Student: The target is the urease accessory protein UreF from Alphaproteobacteria: MTTGLLLRAFQHVDSQFPSGGFAFSQGLEAASQLQDLLGPFDPETSVTVQINNRWAGADRVALVRAYRCGGDLSTLAEVDAEVEASTCNDLLRAGSRRNGIGLLTSHARIGRPEASRYREMIRSSLAFGHLTVVQGLIWRSLGIDESTAILMSGYQAATSLTTAAIRLGLVGAIEAQVVLERSLDRVAALADDPVATGQPLQSFIPLSEIAVAMHGTSGQRLFSN

The starting nanobody, numbered sequentially along its chain, is: QVQLVESGGGSAQPGGSLRLSCAVSGSTSGIFVMGWFRQAPGKQRELVARIYRASGVTNYADSVKGRFTISRDNGWNTVYLQSNSLKPEDSAVYYCNVATYNFLFEDTNEYWGQGTQVTVSS

Predicted starting complex, target first:
Amino acid sequence: MTTGLLLRAFQHVDSQFPSGGFAFSQGLEAASQLQDLLGPFDPETSVTVQINNRWAGADRVALVRAYRCGGDLSTLAEVDAEVEASTCNDLLRAGSRRNGIGLLTSHARIGRPEASRYREMIRSSLAFGHLTVVQGLIWRSLGIDESTAILMSGYQAATSLTTAAIRLGLVGAIEAQVVLERSLDRVAALADDPVATGQPLQSFIPLSEIAVAMHGTSGQRLFSN
Amino acid sequence: QVQLVESGGGSAQPGGSLRLSCAVSGSTSGIFVMGWFRQAPGKQRELVARIYRASGVTNYADSVKGRFTISRDNGWNTVYLQSNSLKPEDSAVYYCNVATYNFLFEDTNEYWGQGTQVTVSS
């Protein structure tokens, strides 16, 4: 990968564009609030579970599948529809669409043709605009290679989770840097796992999603694979 | 050019069922998604259900989840909407919709049926 493309990758991981941080902070907050019901809560364990499962088996897979669509927007819409159908939590599903549409709108305003075309499909209700799908489209259109796009996605997941842990008071700033370093090591190890053509998005119910499902007296049922 | 003809509309009692059909003909090779929309008087047209050709993935509006089922025949000549547990608020004109994607020109085209009335008495 060229030096210029590497610097573009840095731009987009540190970018002013919307990211998925809200969804990660919601899951982490829910898990911490059930500490008295579920036993001692370890913030680093929760971060690790979300990276090993939600990121590695769902977000990363969706990103790679969207990246590989190669500008075929009808195939991209199929991946987008699968993300919509497999995201059982209403709040996370709406947040993913909101963040993805925000990212897409920013790139359309900059004048990126692929962003404008897919935005038209979303306006026509032919697609949904989930963040991982939009990231796959946009990062490929920028010339970022697939392996780098995977690392960008994992870096954002790790930084979003550790930032949320600080904001929630679960870890101090120095402890957060240690957790982040270990989380990035996990991202690097998981990024090499192959993604098969048409690999299904892993249905995963992390502790955080179970905690949200058990909130209050509503007694929601757990979603399964 | 794609032609769409809806049928199966009519009147139903609350809690009843209707099965809507949409016959699809013409140049169908570029179709990637089919669906149903509805429009009640004084309201905007809204998506009800959608089915994607390659994956078979279905998506539903929240207001109809668990009550409505979209399906199609193997040849993609007919799209169905099985509408169960009907409520008065389901009363609307229901439209079949199909979209095609042209890979060479990177554009989409949408086709609409004439609509079929569904009325659920109160």

Tutor: All structures and binding effects here are predicted by computation, and none is measured.

Student: The first mutant is S55→T in the binder's CDR2. S55 hydrogen-bonds to target E78 through both backbone and side chain. What happens?

Tutor: It ranks far lower than the start, which remains the running best. No reliable binding pose emerges. Threonine keeps the hydroxyl, so its extra methyl may disturb the loop in this particular sequence, but that is a guess.

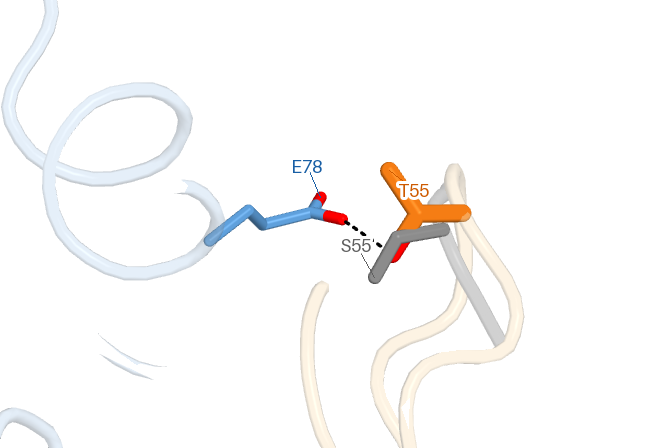
S55→T beside target E78, with the old side chain gray, the new one orange and the target blue. Here and below, any dashes link polar atoms that lie close in one sampled model; the discussion ignores those that don't recur across predictions.

Student: What about A54→V with Y101→N? The A54 backbone bonds to target E78, and Y101 in CDR3 rests against target L73 and S74.

Tutor: Predicted binding is much weaker, and the binder's placement is uncertain. Valine adds a branch and asparagine gives up an aromatic surface; either could be responsible.

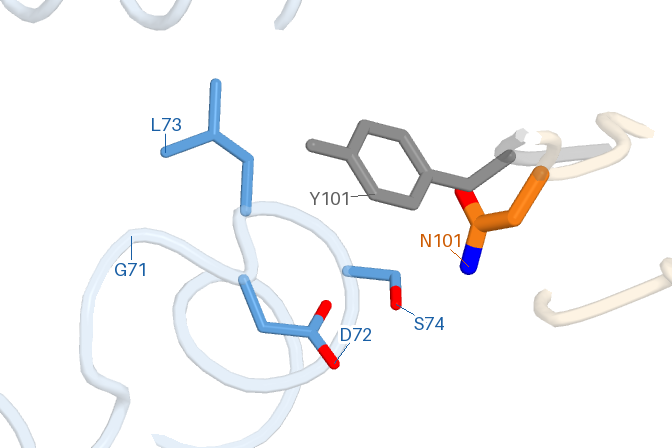
Y101→N laid onto the earlier pose, near target D72, L73 and S74.

Student: And F103→A? This CDR3 phenylalanine has no lasting contact with the target.

Tutor: This mutant ranks higher and becomes the running best, so A103 carries forward. Alanine makes no steady contact either, so contacts here don't explain the gain. Losing the ring might let CDR3 settle differently.

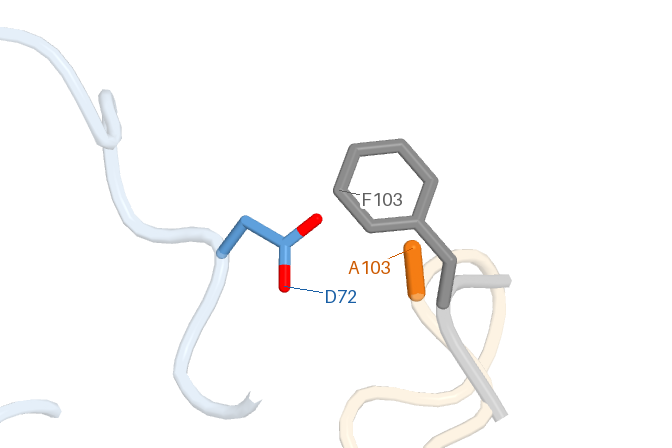
F103→A, shown with target D72.

Student: Next come R50→K, Y52→A and Y101→N together. R50 bonds to the backbone of target S125. Y52 lies on target A77, E78 and A81 and bonds to the L126 backbone. Y101 now touches target D72, L73 and S74.

Tutor: The combination ranks far below the running best, with no dependable pose. Y52 bridges a target helix and loop, which alanine probably cannot do, though the three effects can't be separated.

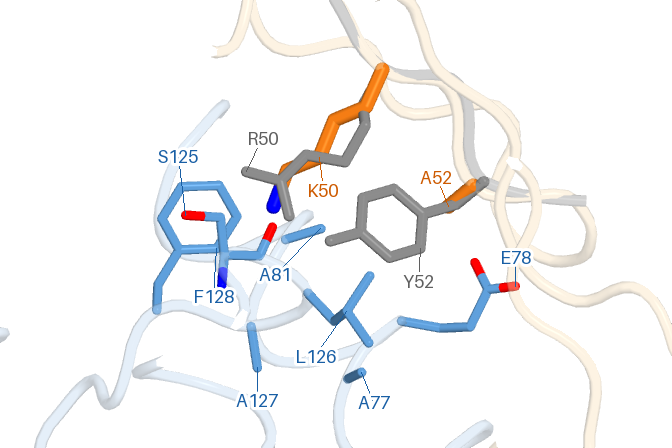
Y52→A and R50→K overlaid on the earlier pose, with target E78, A81, S125 and L126.

Student: What does S55→T do with A103 present? Serine still has its hydrogen bonds to target E78.

Tutor: Predicted binding is about unchanged, and the running best keeps serine. Threonine preserves those bonds and also nestles against E78. The same substitution is very costly in the starting design, so its effect seems to depend on the surrounding sequence.

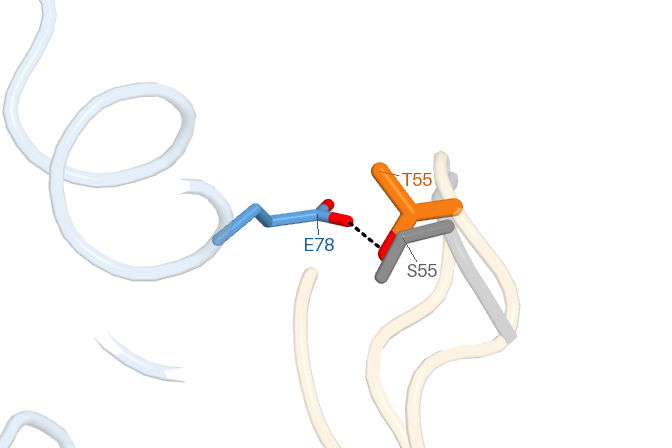
S55→T next to target E78.

Student: How about F32→T, R50→E and N59→M? F32 in CDR1 touches target S74 and M121, R50 bonds to the target's S125 backbone, and N59 leans on target F128.

Tutor: They give much weaker predicted binding and no trustworthy arrangement. Glutamate reverses the charge at 50 and cannot donate a hydrogen bond as arginine does. That is a plausible cause, but so are the changes at 32 and 59.

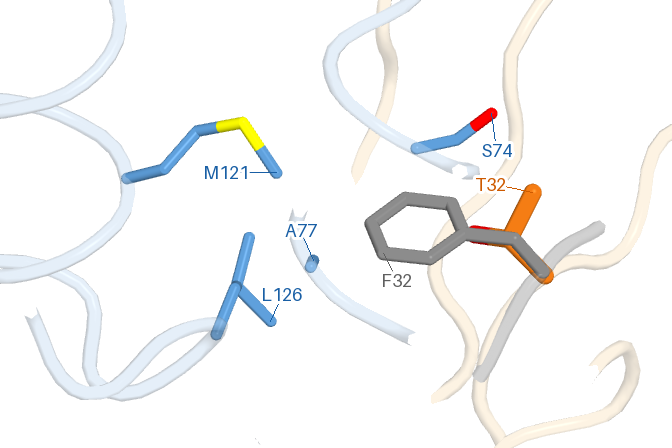
F32→T placed on the earlier pose, among target S74, A77, M121 and L126.

Student: Suppose V57→F is paired with Y101→K. V57 sits against target A81 and E82, and Y101 against target D72, L73 and S74.

Tutor: The pair ranks far lower, and the complex can't be modelled with confidence. Phenylalanine may crowd the target helix, or flexible lysine may be a poor substitute for a flat ring.

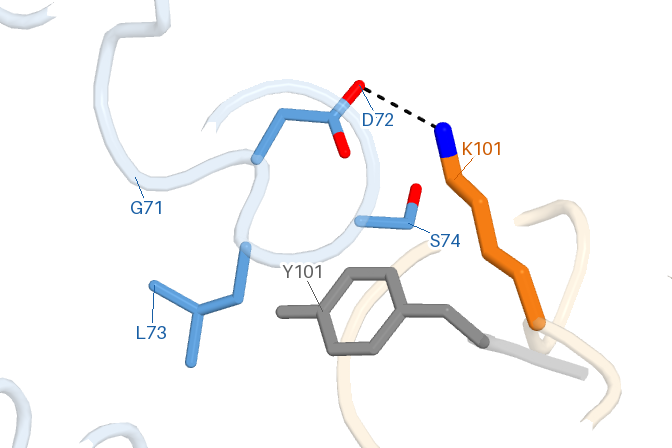
Y101→K near target D72, L73 and S74.

Student: What about Y52→L alone? The tyrosine covers target A77, E78 and A81 while bonding to the L126 backbone.

Tutor: Predicted binding is far weaker, with no clear pose, and here the loss belongs to one substitution. Leucine is hydrophobic but has neither ring nor hydroxyl, which suggests this site needs tyrosine's shape, its hydrogen bond or both.

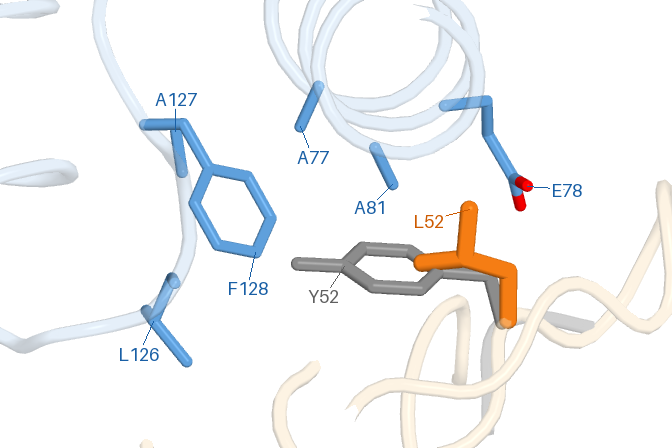
Y52→L superimposed on the earlier pose, with target A77, E78, A81 and L126.

Student: And F32→Y, where the ring meets target S74 and M121?

Tutor: That ranks much lower too, leaving no convincing pose. Only a hydroxyl is added, so there may be no room or bonding partner for it at the ring's tip.

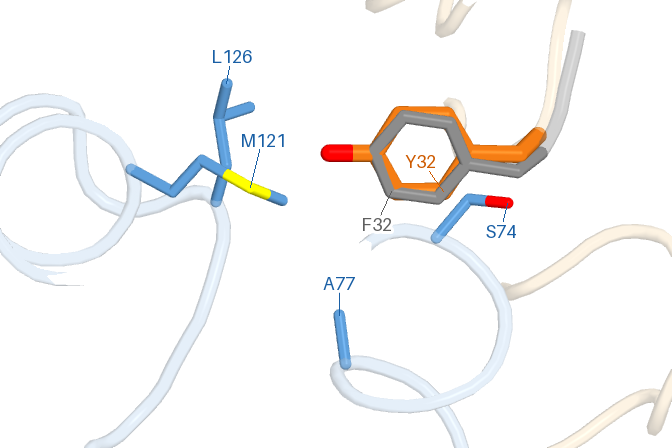
F32→Y among target S74, A77, M121 and L126.

Student: How does F32→L fare against that same S74 and M121 patch?

Tutor: It ranks far below the running best, although a pose is available. L32 touches target S74 and L126 but not M121. Elsewhere, binder Y101 trades target D72 and S74 for M121, and binder E110 leaves target L126. Binder Y52 gains target F128, and binder T108 bonds to target S124. Leucine seems to shift the fit, and the new contacts apparently don't make up for it.

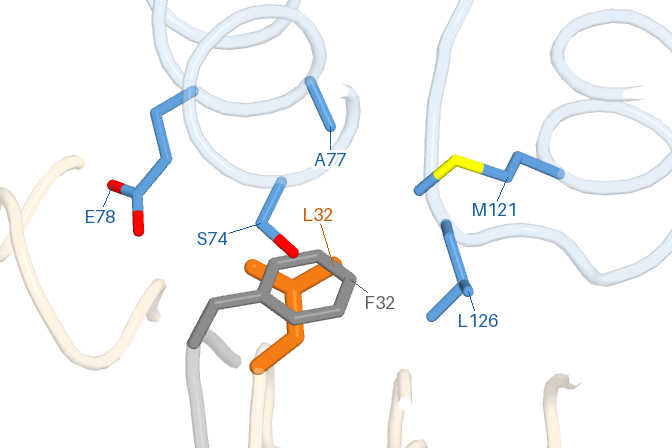
F32→L with target S74, M121 and L126.

Student: Consider Y52→R, A54→L and Y101→N. Y52 links the target helix around E78 to L126, the A54 backbone bonds to E78, and Y101 covers target D72 through S74.

Tutor: Much weaker binding is predicted, without a credible pose. Both tyrosine rings disappear while position 54 grows bulkier. Given the Y52→L result, losing Y52 might suffice, but this mutant doesn't isolate it.

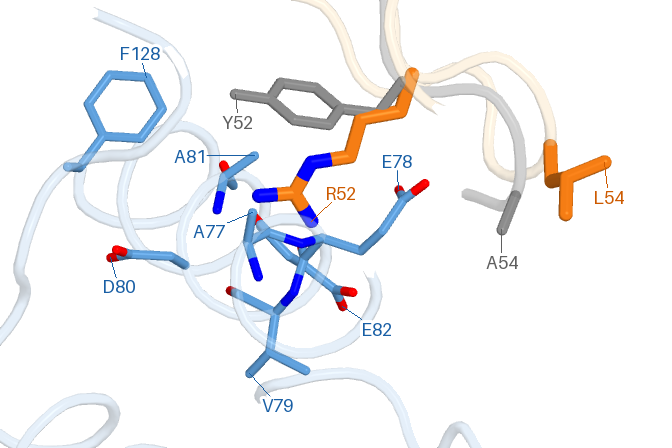
Y52→R and A54→L laid over the earlier pose, near target A77, E78, A81 and F128.

Student: What of F32→Q, A54→N and E106→Q? F32 contacts target S74 and M121, A54 has its backbone bond to target E78, and E106 in CDR3 forms a salt bridge with target R117.

Tutor: Predicted binding is stronger, and all three substitutions enter the running best. Q32 hydrogen-bonds to the backbone and side chain of target S74 and touches L126. N54 only grazes target S74 and E78, while Q106 stays against R117 with a hydrogen bond replacing the salt bridge.

Binder V33, R50 and Y101 pick up target L126, F128 and M121, respectively. Y52 loses target A77, and Y101 loses target D72 and L73. Glutamine's amide may suit S74 in a way that leucine or a rigid tyrosine cannot, but the gain belongs to the trio.

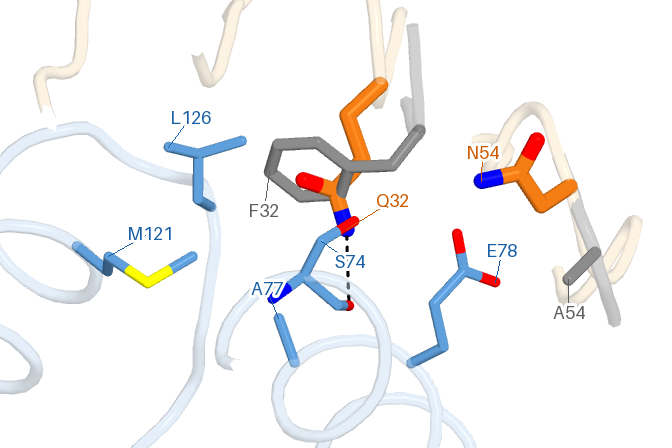
F32→Q and A54→N with target S74, E78, M121 and L126.

Student: Now take R50→K with S55→T. R50 bonds to the target's S125 backbone and lies against F128, and S55 bonds to target E78.

Tutor: This mutant ranks higher, and both substitutions are kept in the new running best. K50 retains arginine's contacts, and T55 keeps serine's bonds while packing against E78. Binder N54 now hydrogen-bonds to E78 through backbone and side chain, and binder Y52 reaches target F128. A closer fit of CDR2 around E78 may explain the gain. Neither substitution gets sole credit, especially since S55→T alone brings no benefit in the earlier designs.

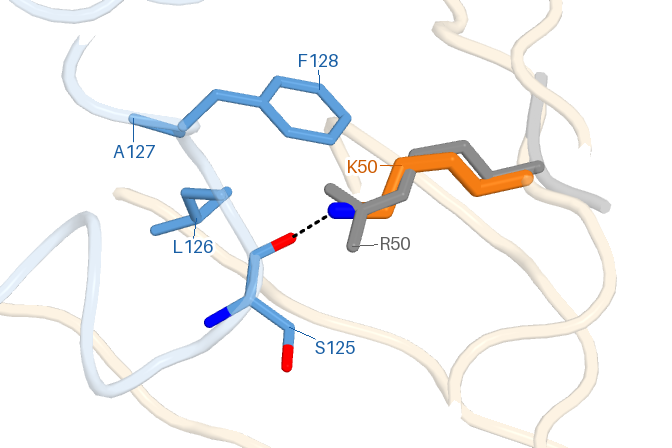
R50→K beside target S125, L126, A127 and F128.

Student: What happens with Y52→D, A99→Q and E110→L? Y52 touches target E78, A81, L126 and F128. In CDR3, A99 meets target L126, while E110 rests on target S124 and bonds to S125.

Tutor: The mutant ranks far lower, and its pose is unresolved. Aspartate would put a negative charge near E78, glutamine could crowd L126, and leucine's side chain cannot hydrogen-bond. Any of these might contribute.

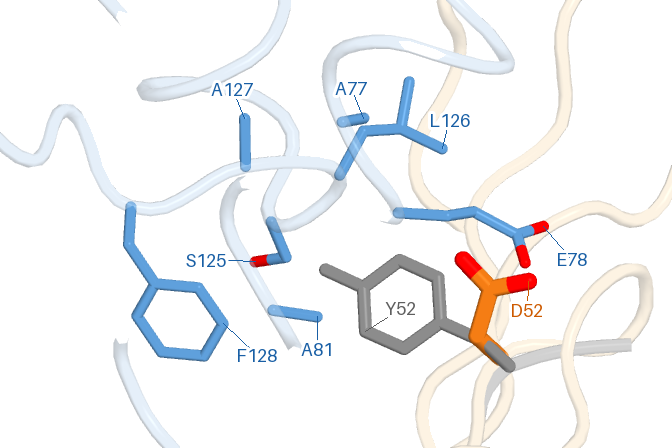
Y52→D mapped onto the earlier pose, with target E78, A81, L126 and F128.

Student: And Y101→R alone? This tyrosine now lies across target S74, M121 and L126.

Tutor: Predicted binding is much weaker, with no reliable pose. A charged, flexible side chain probably suits the nonpolar M121 and L126 less well than a ring does. This fits the poor ranking of the earlier combinations that replace Y101.

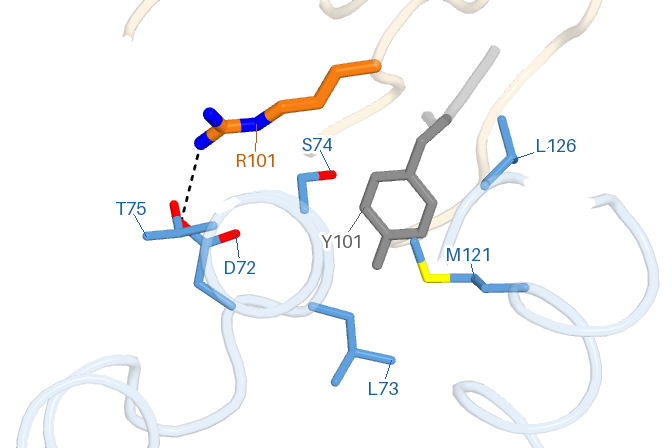
Y101→R near target S74, M121 and L126.

Student: Which design is best overall?

Tutor: The one carrying F32→Q, R50→K, A54→N, S55→T, F103→A and E106→Q. It ranks far higher than the start, and its interface is confidently predicted.

Its sequence is: QVQLVESGGGSAQPGGSLRLSCAVSGSTSGIQVMGWFRQAPGKQRELVAKIYRNTGVTNYADSVKGRFTISRDNGWNTVYLQSNSLKPEDSAVYYCNVATYNALFQDTNEYWGQGTQVTVSS

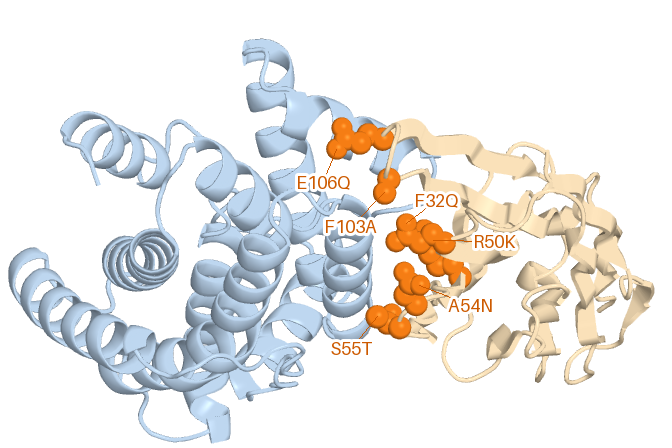
The whole final complex, with the target pale blue, the binder pale orange and side chains that differ from the start as orange spheres.

Student: So what does this target want from a binder?

Tutor: The predictions favor tyrosines at binder positions 52 and 101, where single substitutions are very costly. Y52 joins the target's E78 helix to its L126 loop, and Y101 covers target S74, M121 and L126.

Around them, the predictions favor hydrogen-bonding side chains: Q32 for target S74, N54 and T55 for target E78, K50 for the target's S125 backbone, and Q106 for target R117. These arrive in groups, so their individual value is less certain. Binder A99, T108 and E110 also line the target's S124 to L126 stretch, though none is tested alone. At 103, alanine is preferred to phenylalanine despite making no steady contact.

The predictions argue against replacing either tyrosine and against leucine or tyrosine at 32. More tentatively, they disfavor acidic residues at 50 or 52 and larger hydrophobic ones at 54 or 57. Even a change as small as S55→T needs judging in the sequence that will carry it.